# Side-chain preferences at a nanobody interface with UspA

The target was UspA, a universal stress protein from *Youngiibacter*, and the sequence used may represent only one domain of it.

Target sequence: MYKKILVATDGSDYSKRAFEVALEMAKRFQSELEILHVIQDYMKGESNVEVRITKEQVEAVSKEIMERTKGEADTGEISITTKTAFGYPASVIIEEANFGFDLVVMGTKGHGPWGGAIMGSVTQRVAGATVCPVLVVK

Starting nanobody (VHH) sequence: QVQLVETGGGLVQAGGSLRLSCATSGFDISYRYMGWYRQAPGKERELVASINTSGRTKYADSVKGRFTISRDNAKNTISLEMNSLKPDDTAVYYCNIVSGYRGGSDNWGQGTQVTVSS

Backbone model:
Amino acid sequence: MYKKILVATDGSDYSKRAFEVALEMAKRFQSELEILHVIQDYMKGESNVEVRITKEQVEAVSKEIMERTKGEADTGEISITTKTAFGYPASVIIEEANFGFDLVVMGTKGHGPWGGAIMGSVTQRVAGATVCPVLVVK
Amino acid sequence: QVQLVETGGGLVQAGGSLRLSCATSGFDISYRYMGWYRQAPGKERELVASINTSGRTKYADSVKGRFTISRDNAKNTISLEMNSLKPDDTAVYYCNIVSGYRGGSDNWGQGTQVTVSS
């Protein structure tokens, strides 16, 4: 029984479809949802993007991504929380899943590249490394 | 220039308590998953406690119930309260980001030695 579902998003159409599937599941299982957006930022050297962005700018980007992800979906009575973190996306998603989630839902790809690829690299790494089930939505 | 500075270690008798502190600079911990690691001689470094951006915590089985991680985002610090210390807790303790990427060498501090005598 999936009581707590994590949905990873980068605001792409893939992650919007992933959210729609997760929402349908949450309605059936009466789950809580968390929508996680990761701002990719590698902590190496003097090029840390985080130093150049204010909290207000982070909040604005996060709000836009969350609105894009939810779109016009009717969330009904589902408890939905949102979270933004900095880091390597796969690592953040894997770590968050370990804080009591029963299912991770994510798209096959994000804003990345290839029409012929089966799965994007973040999705592949999360699916290979998490301890809970991962549902990959096309 | 990312810096992590661990303090608060020392020599303590079994059953005693210590509080470790980690001062960070060069990044904002508010958006990062943070953790405490330890490394005993001849052993691999292991994660013993972590705390996510919303303050939820996770612990290794060997320290659960005895150690408490906390964060102070305003001071850019994390802490580890260690109670009921055992000789097996003897190690160098390090703080670091849990959710980061390693594309080269790690950014580790010097650590702080904790020695628990019987």

The site on UspA comprised a strand running through Lys83, Ala85 and Phe86, a helix bearing Ser91, Val92, Glu95 and Glu96, and loop residues including Asp41, Met43, Tyr88 and Phe99. The nanobody contacted it through all three complementarity-determining regions (CDRs). Residues are numbered sequentially along each chain, without an antibody numbering scheme.

Nothing was tested in the laboratory: all structures and effects on binding were predicted by a model. Each mutant was compared with the parent sequence, meaning the best design at that point.

## CDR2 and the neighbouring loops

Mutation of Ser54 to Gly, in CDR2, left predicted binding essentially unchanged. The serine had formed a hydrogen bond with target Lys83, which glycine only grazed, while binder Tyr33 gained a contact with target Ala85. The hydrogen bond was perhaps worth little, or its loss was offset. The parent sequence was kept.

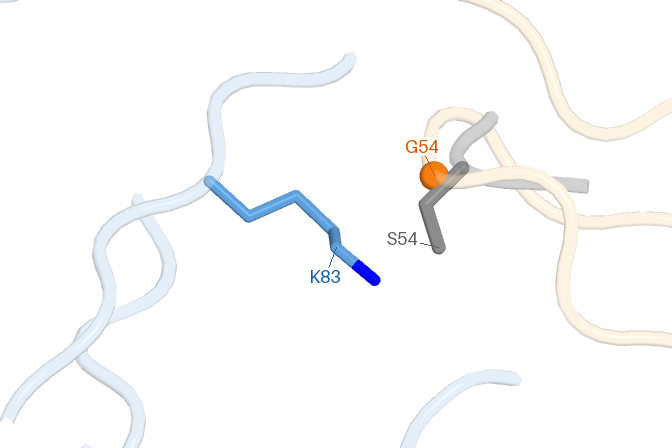
Ser54 to Gly is shown beside target Lys83, with the old side chain in gray, the new residue in orange and the target in blue. In every panel, a dashed line is a polar contact in that particular model; only those that persist from model to model count as bonds in the text.

A double mutant, Arg56 to Tyr in CDR2 and Tyr101 to Leu in CDR3, was predicted to bind worse. Arg56 had rested against target Phe99, close to the like charge of target Lys4, and Tyr101 had lain against target Tyr88. The mutant could not be placed reliably on UspA. Any relief of charge repulsion was apparently outweighed, although the cost could not be assigned to either mutation.

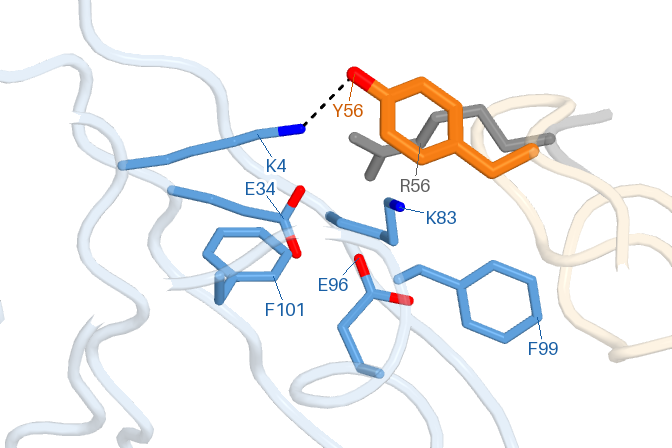
Arg56 to Tyr is shown among target residues including Lys4, Glu34, Glu96 and Phe99.

Changing Ser105 to Arg in CDR3 had no appreciable predicted effect. Neither residue made a persistent contact with the target, so the added charge seemingly had no partner, and serine was retained.

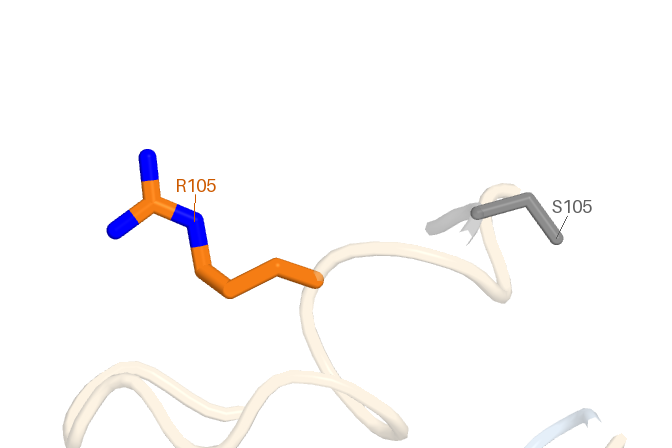
Ser105 to Arg is shown with the old binder superimposed on the new pose and no target residue near enough to draw.

Predicted binding was greatly reduced by Asn52 to Leu in CDR2. The asparagine had hydrogen-bonded to target Glu96 while touching target Phe99, and the mutant had no dependable binding geometry. Leucine is similar in size but its side chain cannot donate a hydrogen bond, which suggested that this position needed polarity beside the carboxylate.

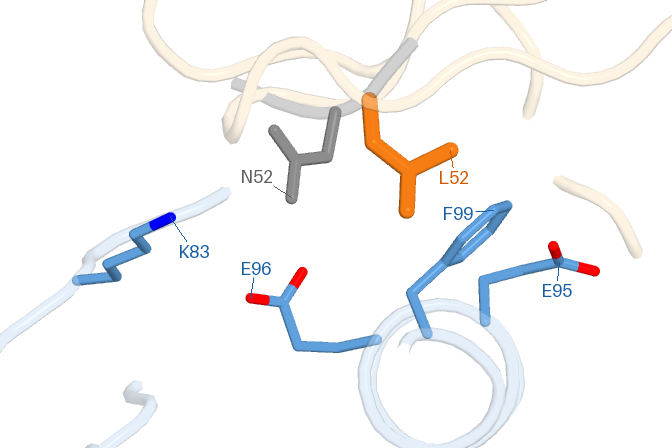
Asn52 to Leu is shown with target Lys83, Glu95, Glu96 and Phe99.

Combining Tyr33 to Arg in CDR1 with Ile97 to Leu in CDR3 had a strongly negative predicted effect. Tyr33 had lain across target Val92, Glu95, Glu96 and Phe99 and hydrogen-bonded to Glu96, while Ile97 had touched target Met43. No trustworthy arrangement emerged for the mutant. Arginine complements glutamate in charge but may have been a poor substitute for the broad ring; the altered branching at position 97 could also have contributed.

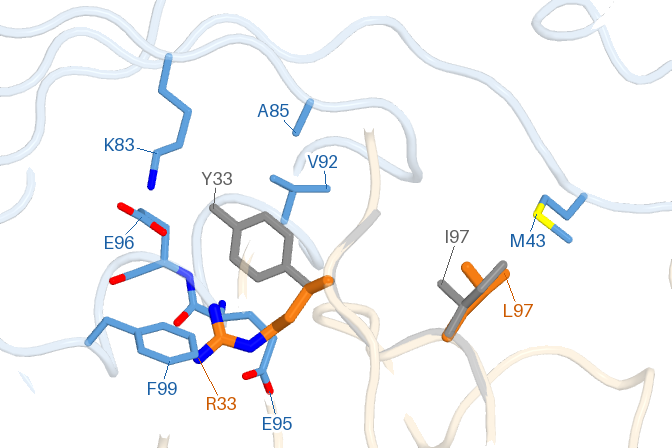
Tyr33 to Arg and Ile97 to Leu are superimposed on the parent's pose, near target residues including Met43, Val92, Glu95, Glu96 and Phe99.

The CDR2 mutant Thr53 to Arg underperformed by a wide margin in silico. Threonine had only brushed target Lys83 and Ala85, so lost contacts hardly explained the result, and the mutant's placement was uncertain. A long cationic side chain may have been difficult to accommodate so near the strand and its lysine.

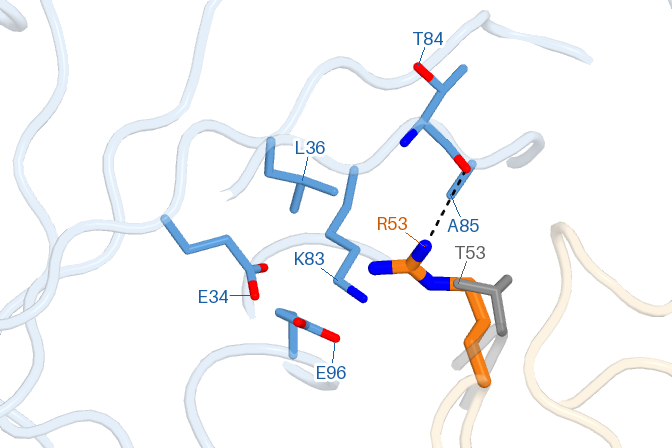
Thr53 to Arg is shown with target residues including Glu34, Lys83, Thr84 and Ala85.

## CDR1 and CDR2 along the target strand and loop

With Asp28 to Tyr in CDR1, predicted binding stayed about the same. Both residues hydrogen-bonded to target Glu50 through their own backbone, which probably explained why such different side chains were interchangeable. The mutation was not carried forward.

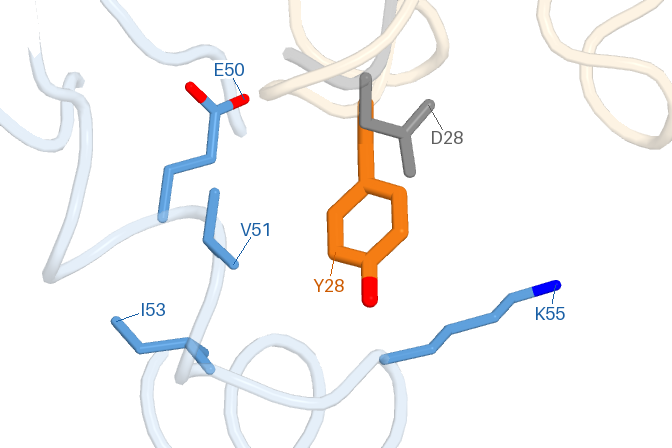
Asp28 to Tyr is shown with target Glu50, Val51, Ile53 and Lys55.

Thr53 to Pro was expected to hurt binding. The glancing contacts of this position shifted from target Lys83 and Ala85 to Thr84 and Ala85, and binder Ser54 settled against Lys83. Farther away, binder Val2 and Ile97 both lost contact with target Met43. Proline restricts the backbone, and it may have altered CDR2 enough to shift the nanobody on the site.

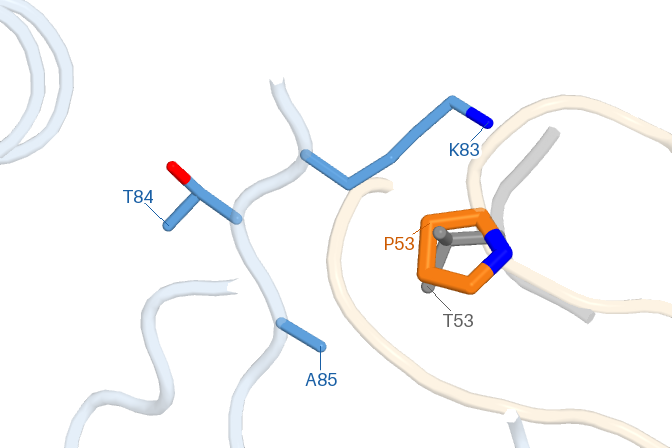
Thr53 to Pro is shown beside target Lys83, Thr84 and Ala85.

The pairing of Tyr33 to His in CDR1 with Gly103 to Asp in CDR3 reduced predicted binding. Histidine still touched target Glu95 and Glu96 and kept the hydrogen bond to Glu96, but it no longer reached Val92 or Phe99. Position 103 had no stable target contact before or after. The smaller ring's loss of hydrophobic contact was the likelier cause, although an effect of the aspartate could not be excluded.

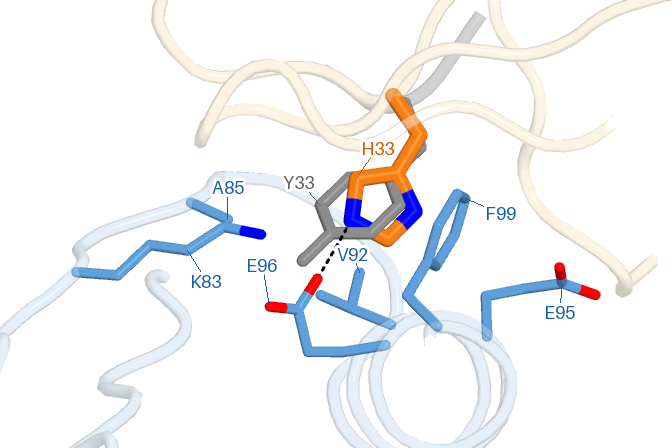
Tyr33 to His is shown with target residues including Val92, Glu95, Glu96 and Phe99.

A mutant carrying Phe27 to Val in CDR1 and Gly103 to Trp in CDR3 performed about as well as the parent sequence in silico. Valine preserved the phenylalanine's contact with target Met43, and tryptophan reached target Lys44 from a previously unengaged position. The mutations may each have been neutral or may have cancelled, and neither was kept.

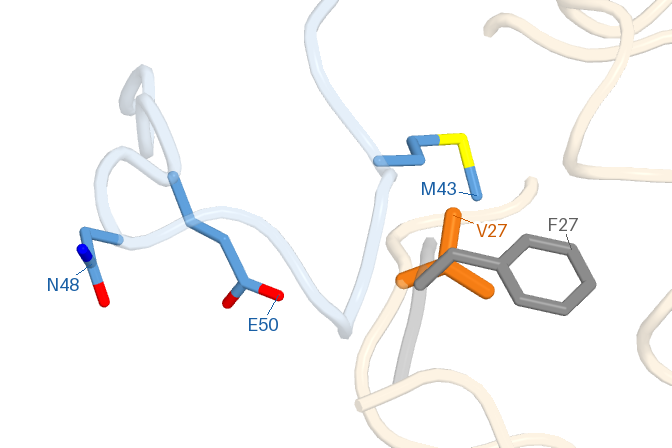
Phe27 to Val is shown with target Met43, Asn48 and Glu50.

For Thr53 to Asp, the predicted effect was negative. The model did not settle on a bound arrangement, leaving nothing to compare with threonine's faint contacts at target Lys83 and Ala85. Since arginine, proline and aspartate had all underperformed, charge alone was an unlikely explanation. Threonine may instead have suited the shape of the loop.

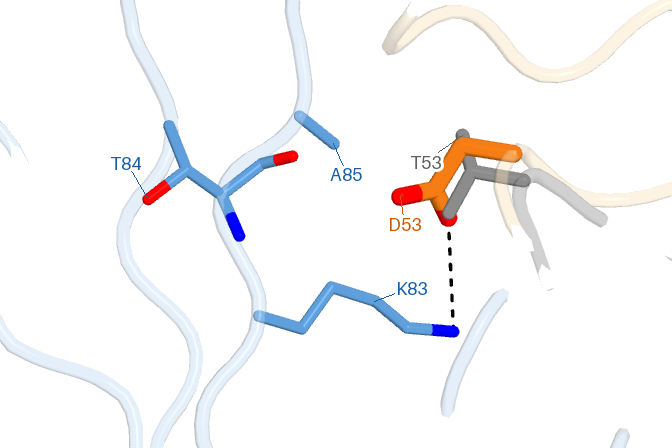
Thr53 to Asp is shown next to target Lys83, Thr84 and Ala85.

Together, Arg32 to Tyr in CDR1 and Ser54 to Asp in CDR2 improved predicted binding, and this mutant became the parent sequence. Arg32 had formed salt bridges with target Asp41 and Glu50 and a hydrogen bond to the Asp41 backbone. Tyrosine gave up the salt bridges but hydrogen-bonded to Asp41 and remained against target Met43 and Phe86, neighbours well suited to an aromatic ring. Asp54 replaced the hydrogen bond to target Lys83 with a salt bridge, despite the nearby negative charge of target Glu34. The backbone of binder Gly100 also gained a hydrogen bond to target Ser91. Either mutation, or both, could have produced the gain.

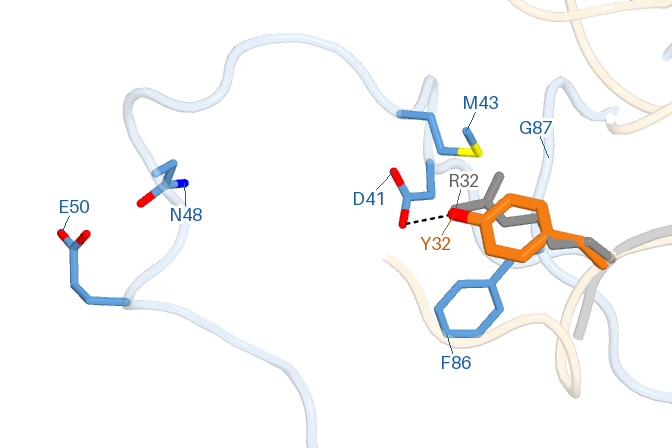
Arg32 to Tyr is shown among target residues including Asp41, Met43, Glu50 and Phe86.

## CDR1 and CDR3 around target Phe86 and the adjacent helix

In the new parent sequence, Tyr31 to Phe in CDR1 made little difference to predicted binding. Phenylalanine kept the contacts with target Val58 and Phe86 and the main-chain hydrogen bond with Phe86, and it added a contact with target Lys55. The hydroxyl therefore appeared dispensable, though tyrosine stayed in place.

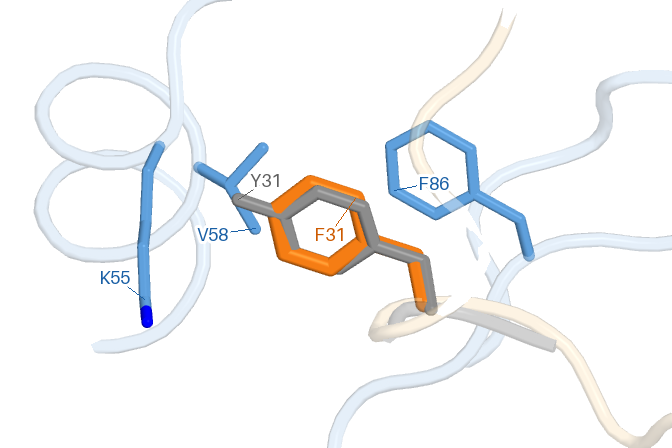
Tyr31 to Phe is shown with target Lys55, Val58 and Phe86.

The CDR3 mutant Ser99 to Gly was predicted to bind better and was carried forward as the parent sequence. It lost the serine's hydrogen bond to the backbone of target Phe86 but preserved the main-chain hydrogen bond with target Tyr88, and binder Ser105 came into contact with target Met43. These contacts did not fully explain the gain. Glycine's small size and conformational freedom may have let CDR3 sit more comfortably against the target.

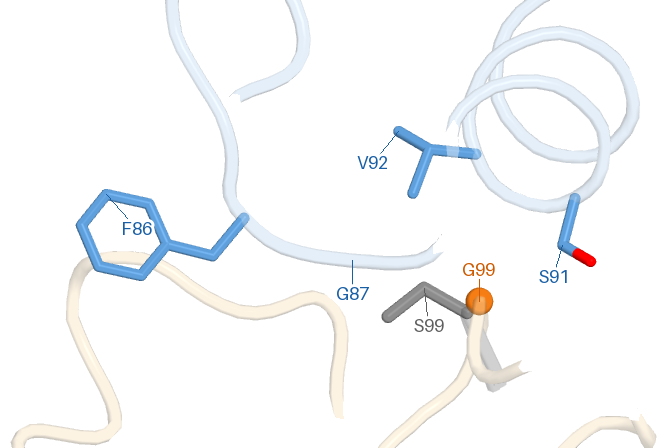
Ser99 to Gly is shown with target Phe86, Gly87, Ser91 and Val92.

Introducing Tyr31 to Gln along with Gly99 to Met sharply reduced predicted binding. In the parent sequence, Tyr31 had touched target Val58 and Phe86, and the two positions had made main-chain hydrogen bonds with target Phe86 and Tyr88, respectively. The mutant could not be positioned with confidence. Loss of the ring and crowding at position 99 were both plausible causes, but they could not be separated.

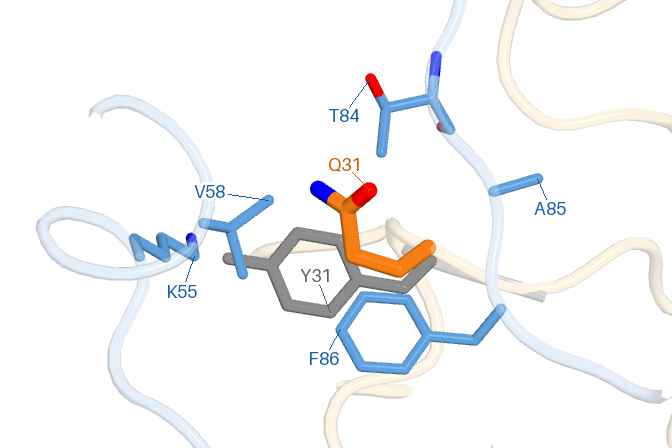
Tyr31 to Gln is shown with target residues including Lys55, Val58 and Phe86.

Val98 to Tyr, in CDR3, was expected to hurt binding severely. Tyrosine kept the valine's contact with target Glu95 and added a hydrogen bond to it. Binder Asp54 also gained packing against target Lys83, and the Gly99 backbone bonded to target Ser91. However, binder Ser50 lost its own hydrogen bond to Glu95, and binder Tyr33 and Lys58 parted from target Ala85 and Asn98, respectively. The bulky ring probably made its new bond at the expense of the surrounding fit.

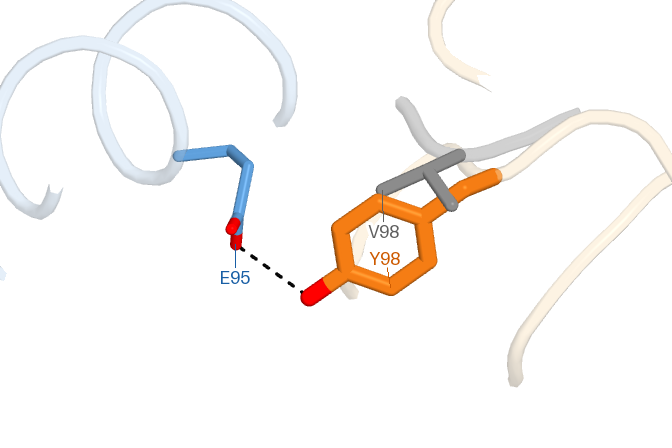
Val98 to Tyr is shown beside target Glu95.

The Tyr31 to Thr mutant underperformed the parent sequence in silico. Threonine maintained both the main-chain hydrogen bond and the packing with target Phe86, but it fell short of target Val58. Together with the tolerance of phenylalanine, this suggested that position 31 benefited from a ring large enough to span both target residues.

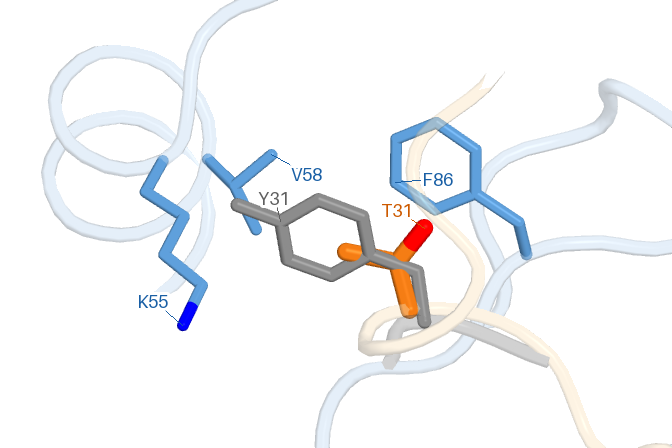
Tyr31 to Thr is shown with target Lys55, Val58 and Phe86.

## The interface as a whole

The best design carried Arg32 to Tyr, Ser54 to Asp and Ser99 to Gly. It was predicted to bind far better than the starting nanobody, although confidence in its modelled interface was only moderate.

Final nanobody sequence: QVQLVETGGGLVQAGGSLRLSCATSGFDISYYYMGWYRQAPGKERELVASINTDGRTKYADSVKGRFTISRDNAKNTISLEMNSLKPDDTAVYYCNIVGGYRGGSDNWGQGTQVTVSS

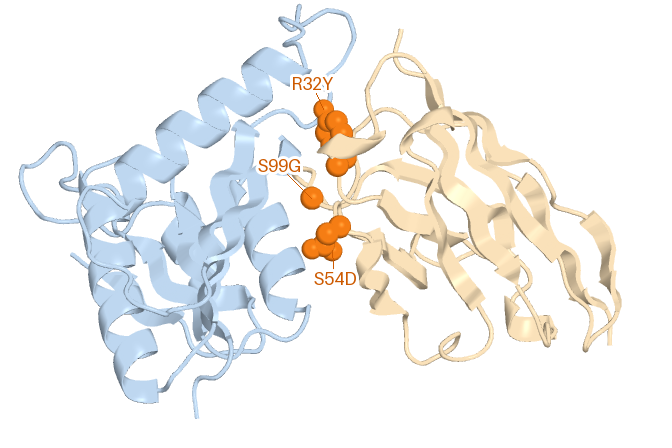
The final complex is shown with UspA in pale blue, the nanobody in pale orange and the side chains that differ from the start as orange spheres.

The predictions favoured an aromatic stretch in CDR1. Tyrosine or phenylalanine at position 31 bridged target Val58 and Phe86, Tyr32 lay against target Met43 and Phe86, and Tyr33 covered target Val92 and Phe99 while hydrogen-bonding to Glu96. In CDR2 they favoured compact polar residues: Asn52, Thr53 and an Asp54 paired with target Lys83, although the benefit of Asp54 and Tyr32 was seen only jointly. In CDR3 they favoured a modest valine at position 98 beside target Glu95, and glycine at position 99, where the backbone bonded to target Tyr88. Binder Arg56, which in the final design formed salt bridges with target Glu34 and Glu96, and binder Tyr101, against target Tyr88, appeared worth keeping, though they were only replaced together.

The predictions argued against threonine at position 31, leucine at 52, arginine, proline or aspartate at 53, and tyrosine at 98. On the weaker evidence of double mutants, they also discouraged replacing Tyr33 or placing a long side chain at 99. The substitutions at positions 28 and 105 made little difference. Overall, predicted binding to this site seemed to depend more on aromatic coverage and well-fitting loops than on any single added hydrogen bond.